A cysteine sat at the centre of this binding site, near the start of a short helix, with a glutamate and a proline close by and a pair of strands alongside. It belonged to an HTH arsR-type domain-containing protein from the DPANN group, and the binder was a nanobody. Every complex discussed here was modelled, so the structures and the binding outcomes are predictions rather than measurements.

The target sequence, possibly one domain of the protein, was: MVKKEVKIFKALADETRIKVVEFLKDSEKCVCEIIPMTGKSQPAVSQHLRILSEADILGSRKDGTSIYYRVKDKRVLDAIRMLKQD

The starting nanobody, numbered sequentially along its chain, was: QVQLQESGGGLVQAGGSLRLSCAASGNVTLKDWMGWYRQAPGKERELVAGIHGRTSTNYADSVKGRFTISRDNAKNTVYLQMNSLKPEDTAVYYCAVNKQVGGSPDDYELYWGQGTQVTVSS

Folding the sequences together gives this model.
């Protein structure tokens, strides 16, 4: 079994996934917003969202045909903020 | 499928304002994302502002506090109010829609307008 903190650090070891987490800091967002924000393809964004969700960093909810993501583990936002301070 | 018609571009002095409009045809709804990109000569196209639903907005850092995106859902139209314009804002501005296609939640298609020129003189 991989330790929880290892899963979290592995999930955050990507520039796009950091951008996604930061994009979601203040509110949930639809996948339709996340795709244009990243500038990546839809399959690439779906892969990133799955990785972040499997690490329990993001949660999601379905509303009709739309999927909304939110930051579930708020500690991740604190860690990113600490690392960006100089 | 989705067609986008931009208007409101033009020539303006630095410090001035412009309002861009983009009317969308087809089945564009509040579930779809609408936004504005811009491309200056010799540069990559960049996202300027986006809106989803009525109030979920985001902006490029370079335009925060100066530009405001809004949407009139009855007219399927998105607006970009551009205040305090700078010569660096000179670009072709493109309207875009990220529309969910089919019934799958992971299935989106990005549609582009033809572009409207914004020129900011010093």
């Amino acid at each position: 079994m991989v330790k929880k903190e290892v899963k979290i650090f592995k999930a955050l070891a990507d520039e796009t996934r950091i951008k996604v987490v930061e994009f979601l800091k203040d509110s949930e967002k639809c996948v339709c917003e996340i795709i244009p924000m990243t500038g990546k393809s839809q399959p690439a964004v779906s892969q990133h969202l799955r990785i972040l969700s499997e690490a329990d960093i993001l949660g999601s909810r379905k509303d009709g045909t739309s999927i909304y993501y939110r930051v579930k583990d708020k500690r991740v936002l604190d860690a990113i903020r600490m690392l960006k301070q100089d | 499928q989705v067609q986008l018609q931009e208007s409101g571009g033009g020539l303006v002095q630095a410090g001035g304002s412009l309002r861009l409009s983009c009317a969308a045809s087809g089945n564009v709804t509040l579930k779809d994302w609408m936004g504005w990109y811009r491309q200056a000569p010799g540069k990559e196209r960049e996202l300027v502002a986006g809106i989803h639903g009525r109030t979920s907005t985001n902006y490029a850092d370079s335009v925060k506090g100066r530009f405001t995106i809004s949407r009139d859902n009855a007219k399927n139209t998105v607006y970009l109010q551009m205040n305090s314009l700078k010569p660096e804002d000179t670009a072709v501005y493109y309207c875009a829609v990220n529309k969910q296609v089919g019934g799958s939640p992971d299935d989106y298609e990005l549609y582009w307008g033809q572009g409207t020129q914004v020129t900011v003189s010093s």

That cysteine was the target's C32. In the starting model, the binder's W33 in CDR1 lay across target C32, E33 and P36. From CDR2, H52 and S56 hydrogen-bonded to target E33, while CDR3 reached over to target Q42, T65 and I67. Each step made substitutions in the binder and was compared with the working design, the best one up to that point.

The first step was N98V, in CDR3, where the asparagine had hydrogen-bonded to the backbone of target C32. Predicted binding after N98V was about the same. The valine rested against target C32 and P36, so nonpolar contact seems to have made up for the missing bond. The starting sequence remained the working design.

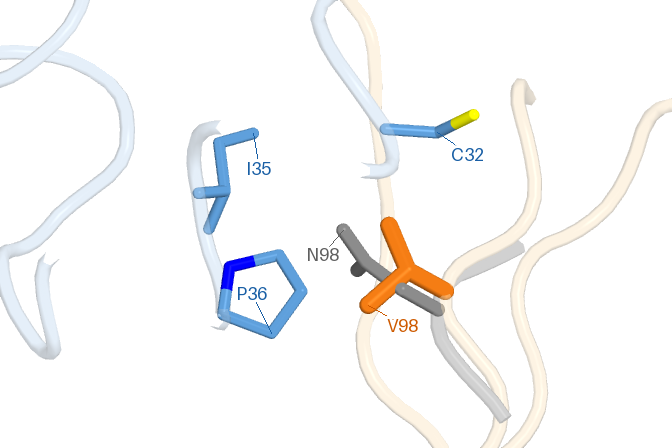
N98V beside target C32, I35 and P36, with the old side chain in gray, the new one in orange and target residues in blue. These views use one predicted model apiece and draw its polar contacts as dashes; some don't hold up in repeat predictions, and the text doesn't count them.

Next came W33N/Y108L. Besides W33 and its contacts with target C32, E33 and P36, this involved Y108 in CDR3, which lay against target V31 and C32 and bonded to Q42 through its own backbone. Given W33N/Y108L, the variant was expected to fall far short of the working design in binding. No reliable bound arrangement emerged. Removing both aromatic rings may have left too little covering C32, though the blame could not be divided between them.

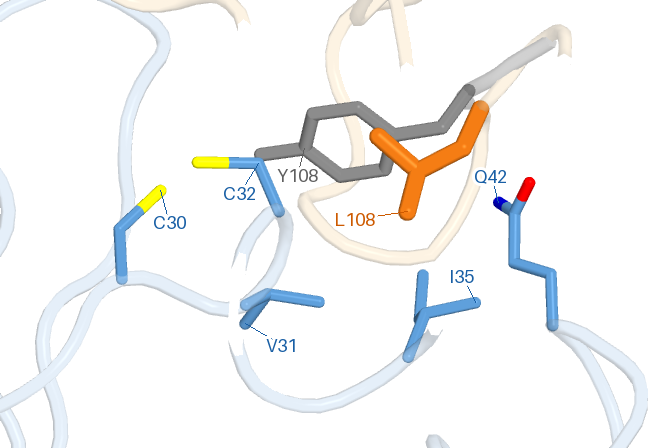
Y108L near target V31, C32, I35 and Q42, with the variant laid onto the earlier design's pose.

N58L changed a CDR2 asparagine that leaned on target F23. The computed verdict was that binding worsened. The leucine touched both F23 and M37 of the target, but the binder's S56 lost its hydrogen bond to target K29. Extra nonpolar contact here may have come at the price of disturbing the loop.

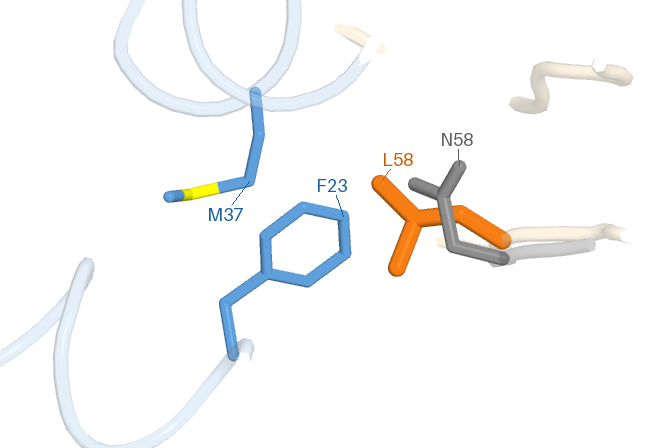
N58L with target F23 and M37.

D107E lengthened a CDR3 aspartate that only grazed target Q42. Once D107E was in the sequence, predicted affinity was essentially unchanged. The glutamate grazed Q42 too, and the same charge at the margin of the interface presumably made little difference.

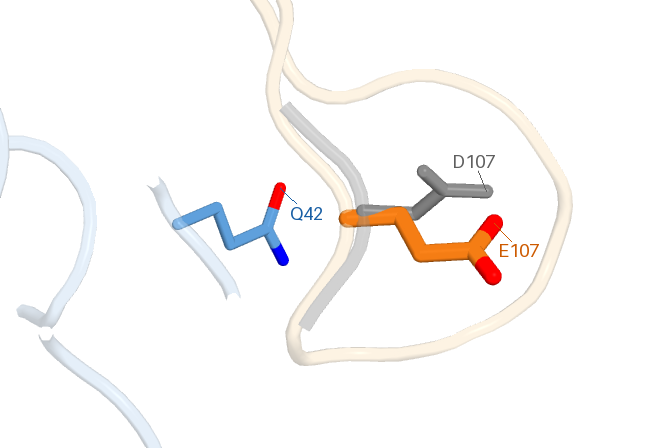
D107E next to target Q42.

In K31N/S56N, the CDR1 lysine had been just within reach of target C32, and the CDR2 serine had hydrogen-bonded to target K29 and E33. This variant was predicted to lower affinity. N31 skimmed target T65, and N56 only brushed target E33 and Y68. The binder's Y37 and N98 gained contact with target P36, but that apparently did not compensate. Losing the serine's bonds was a plausible cause, although neither substitution was tested alone.

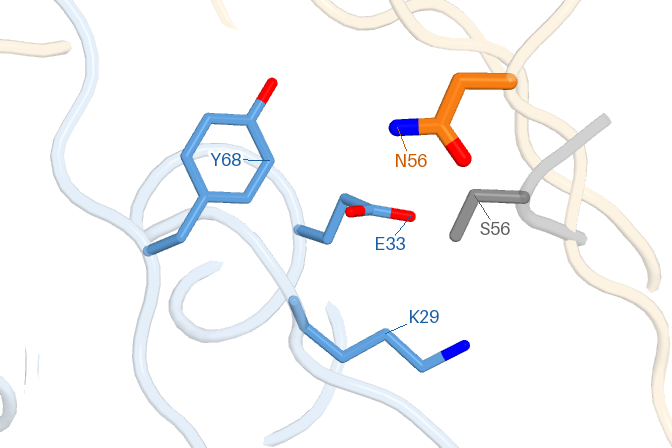
S56N among target K29, E33 and Y68.

N98F/P105W replaced the asparagine bonded to the backbone of target C32 and a CDR3 proline that sat against target T65 and I67. Under this pair, modelled binding was worse, and the variant could not be placed on the target with confidence. The large rings may have been hard to accommodate, or the loop may have needed the proline's rigidity.

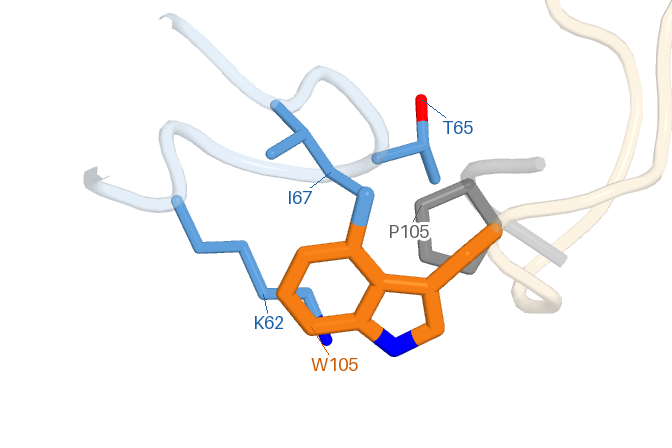
P105W with target K62, T65 and I67.

T57D/N58D put negative charges into CDR2, where the threonine had scarcely reached target K29 and the asparagine had touched target F23. Binding after these substitutions was predicted to be about the same. D57 stayed at the fringe of K29. D58 kept the F23 contact and formed a salt bridge with K29, but it also lay near the negatively charged target E33, so attraction and repulsion may have cancelled. The working design was still the starting one.

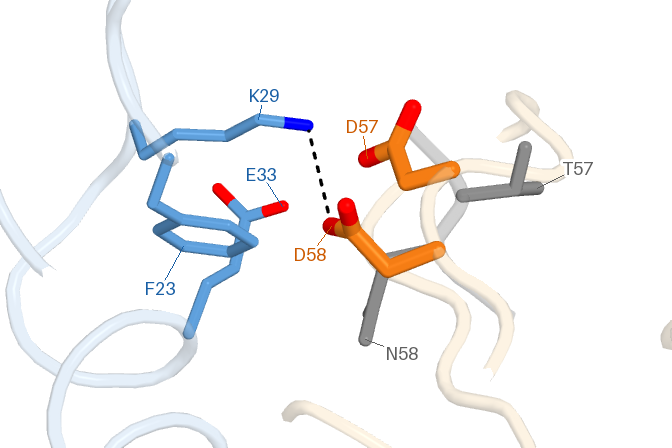
T57D and N58D near target F23, K29 and E33.

Q100N/L110W altered CDR3. The glutamine had rested on target T65 and hydrogen-bonded to it, including to its backbone, while the leucine had no lasting contact with the target. Given Q100N/L110W, the variant was expected to surpass the working design in binding, and it took over that role. The shorter N100 still held T65, now bonding through its own backbone as well, and W110 lay over target I35 and P36.

The surroundings shifted too. The binder's K31 gained a salt bridge with target D63, L47 met target P36, and N98 traded its bond to target C32 for simple contact. N58 left target F23, and the backbone of D106 let go of target Q42. A broad ring covering a nonpolar patch was an appealing explanation, but the credit belonged to the pair.

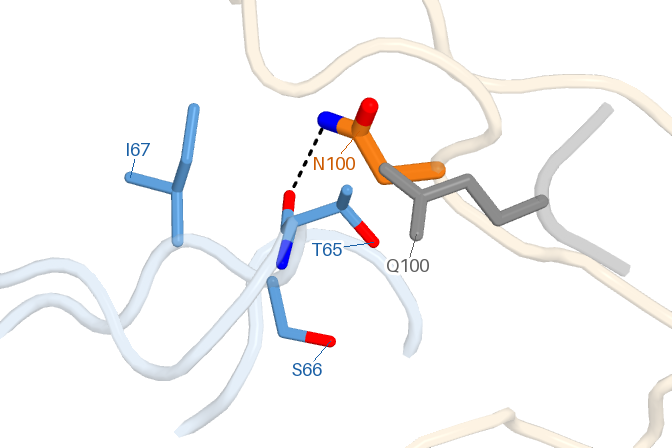
Q100N alongside target T65, S66 and I67.

On this new background came Y108P. The tyrosine now lay against target V31, C32 and I35 and hydrogen-bonded to the backbone of target I67. The predicted verdict was that binding worsened greatly, and no trustworthy pose was found. Proline has neither the ring nor the hydroxyl of tyrosine, and it constrains the backbone, so it may have cost both the contacts and the shape of the loop.

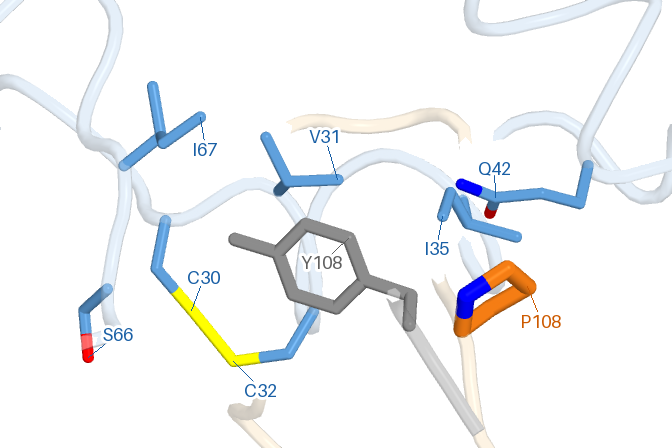
Y108P with target V31, C32, I35, Q42 and I67.

N98H/D106S changed the asparagine resting on target C32 and a CDR3 aspartate that lightly touched target Q42. With these in the sequence, computed affinity was much lower. Yet H98 bonded to the backbone of C32 and touched both C32 and I35, while S106 skimmed target Q42 and S46. Those contacts did not explain the drop.

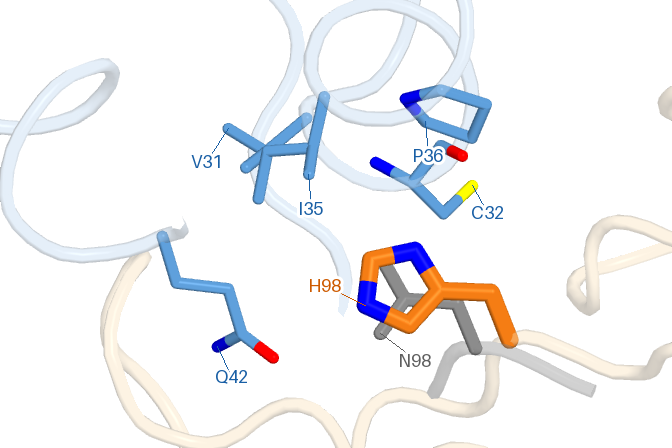
N98H near target V31, C32, I35 and P36.

N58G removed a side chain that by now only brushed target M37. The variant was predicted to be strongly affinity-lowering. Glycine made no steady contact, and over in CDR3 a backbone bond to target Q42 passed from P105 to D106. So little direct contact was lost that the cause may have lain within the binder, since glycine can loosen the local backbone.

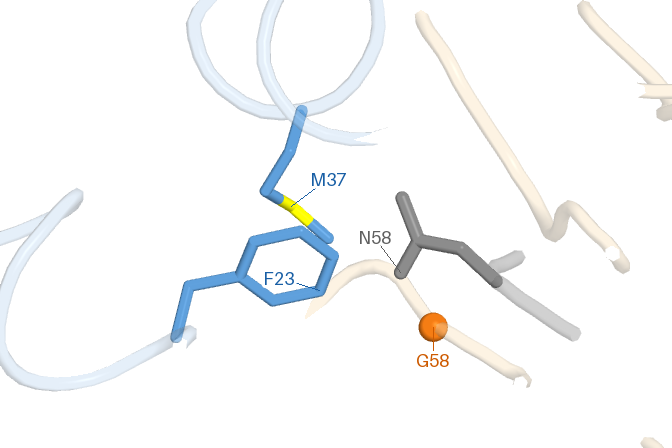
N58G with target F23 and M37.

W33H/Y108L replaced the tryptophan over target C32, E33 and P36 and the tyrosine that touched target V31, C32 and I35 and bonded to I67. Under this pair, predicted binding was largely unaffected. H33 kept the tryptophan's partners, and L108 met C32, I35 and Q42 without the I67 bond. Elsewhere, N58 regained target F23, N98 regained its bond to C32, and N100 reached V31. In exchange, N100 lost its bond to the backbone of target T65, G103 lost its bond to target K62, and W110 left I35.

The interface seemed to have rearranged at little net cost. Y108L had fared very differently alongside W33N, perhaps because histidine preserved a ring at position 33, though the background had also changed. The working design kept W33 and Y108.

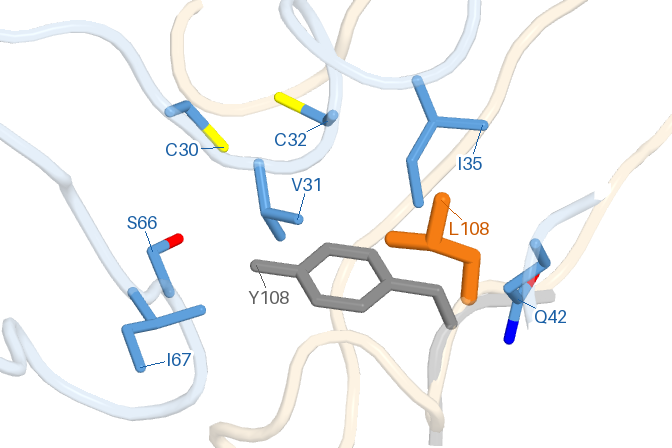
Y108L among target V31, C32, I35, Q42 and I67.

N58S returned to the asparagine at the edge of target M37. Binding after N58S was predicted to be stronger, and the serine joined Q100N/L110W in the working design. It had no steady contact with the target, so the contacts did not account for the gain. Considering leucine, aspartate and glycine as well, one reading was that a small polar side chain supported CDR2 without adding bulk or too much flexibility.

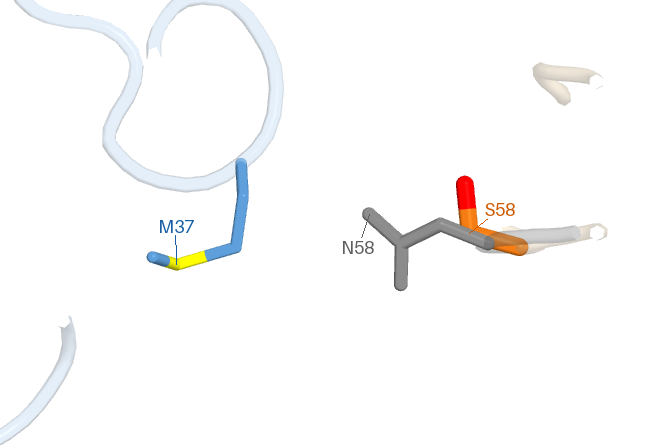
N58S near target M37.

G103W replaced a CDR3 glycine whose backbone hydrogen-bonded to target K62. Given G103W, expected binding fell far below that of the working design. The tryptophan leaned on K62 without that bond, and the binder's P105 picked up target V31, S46 and L49. Glycine permits backbone angles that other residues resist, so the loop was probably pushed into a less favourable shape despite its added contacts.

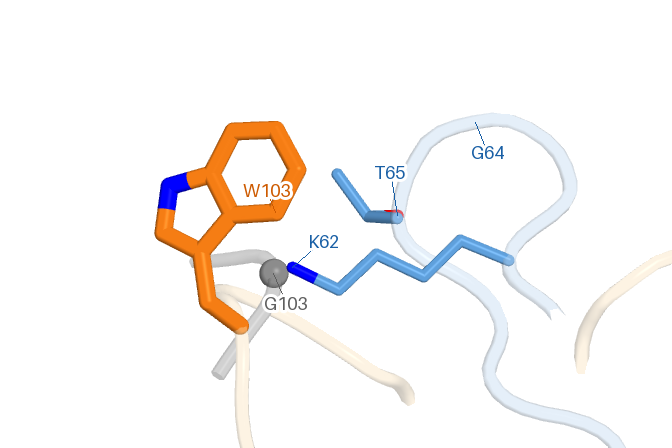
G103W with target K62, G64 and T65.

In D106Q/W110M, the aspartate had by then been hydrogen-bonding to target S46, and the tryptophan had covered target I35 and P36. The modelled verdict was that binding worsened sharply. Q106 kept the S46 bond, added a backbone bond to target Q42 and touched target I67, but M110 reached only P36. The salt bridge from K31 to target D63 disappeared, as did the backbone bonds from N100 to target T65 and from G103 to target K62. Either substitution, or both, may have loosened the hold on the strands.

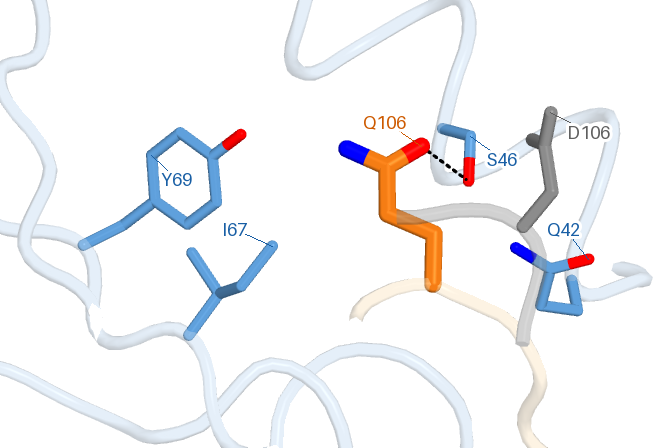
D106Q near target Q42, S46, I67 and Y69.

Y108F removed just the hydroxyl from the tyrosine that lay on target V31, C32 and I35 and bonded to the backbone of I67. Once Y108F was in the sequence, predicted affinity was far lower. The ring kept its neighbours and added target Q42, but the I67 bond was gone. New contacts from N100 to target S66, P105 to target S46 and D106 to target Q42 did not rescue it. The hydroxyl probably anchored the ring in this arrangement. It was not a universal requirement, since leucine had been tolerated alongside W33H in a rearranged interface.

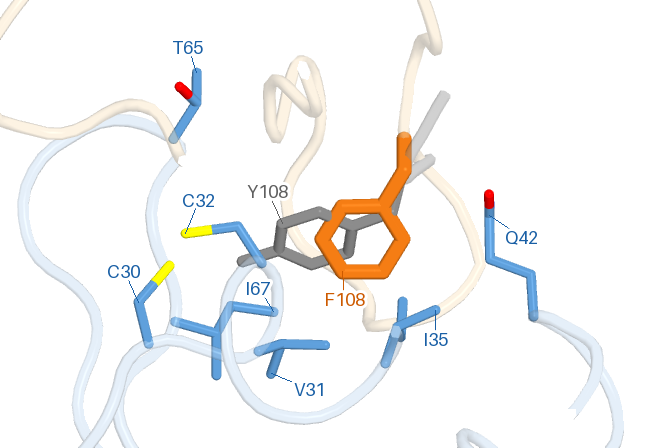
Y108F with target V31, C32, I35, Q42 and I67.

The best design overall therefore carried N58S/Q100N/L110W. It was predicted to bind far better than the start, with moderate confidence in the modelled interface.

Its sequence was: QVQLQESGGGLVQAGGSLRLSCAASGNVTLKDWMGWYRQAPGKERELVAGIHGRTSTSYADSVKGRFTISRDNAKNTVYLQMNSLKPEDTAVYYCAVNKNVGGSPDDYEWYWGQGTQVTVSS

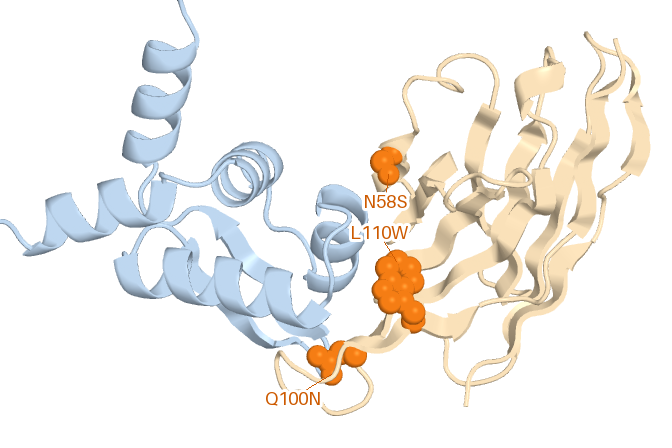
The whole final complex, with the target in pale blue, the binder in pale orange and the side chains that differ from the start as orange spheres.

So what did this target want from a binder? The predictions favoured broad coverage of target V31, C32, I35 and P36, supplied by a ring at binder position 33, tyrosine at 108 and tryptophan at 110, which arrived together with asparagine at 100. Around that patch they favoured polar partners: H52 and S56 for target E33, K31 for target D63, N100 for target T65 and D106 for target S46. Glycine at 103 and proline at 105 offered their backbones to target K62 and Q42, and the tyrosine at 108 bonded to the backbone of I67. Position 58 did best with serine, while position 98 accepted asparagine or valine on the starting background.

The predictions argued against bulk at 103, leucine or glycine at 58, and proline or phenylalanine at 108. Larger rings at 98 and substitutions at 106 also fared badly, although they were only seen in pairs. Several poorer variants gained contacts, so the models favoured keeping the loops' shape and their hydrogen bonds to the target's strands over simply touching more of its surface.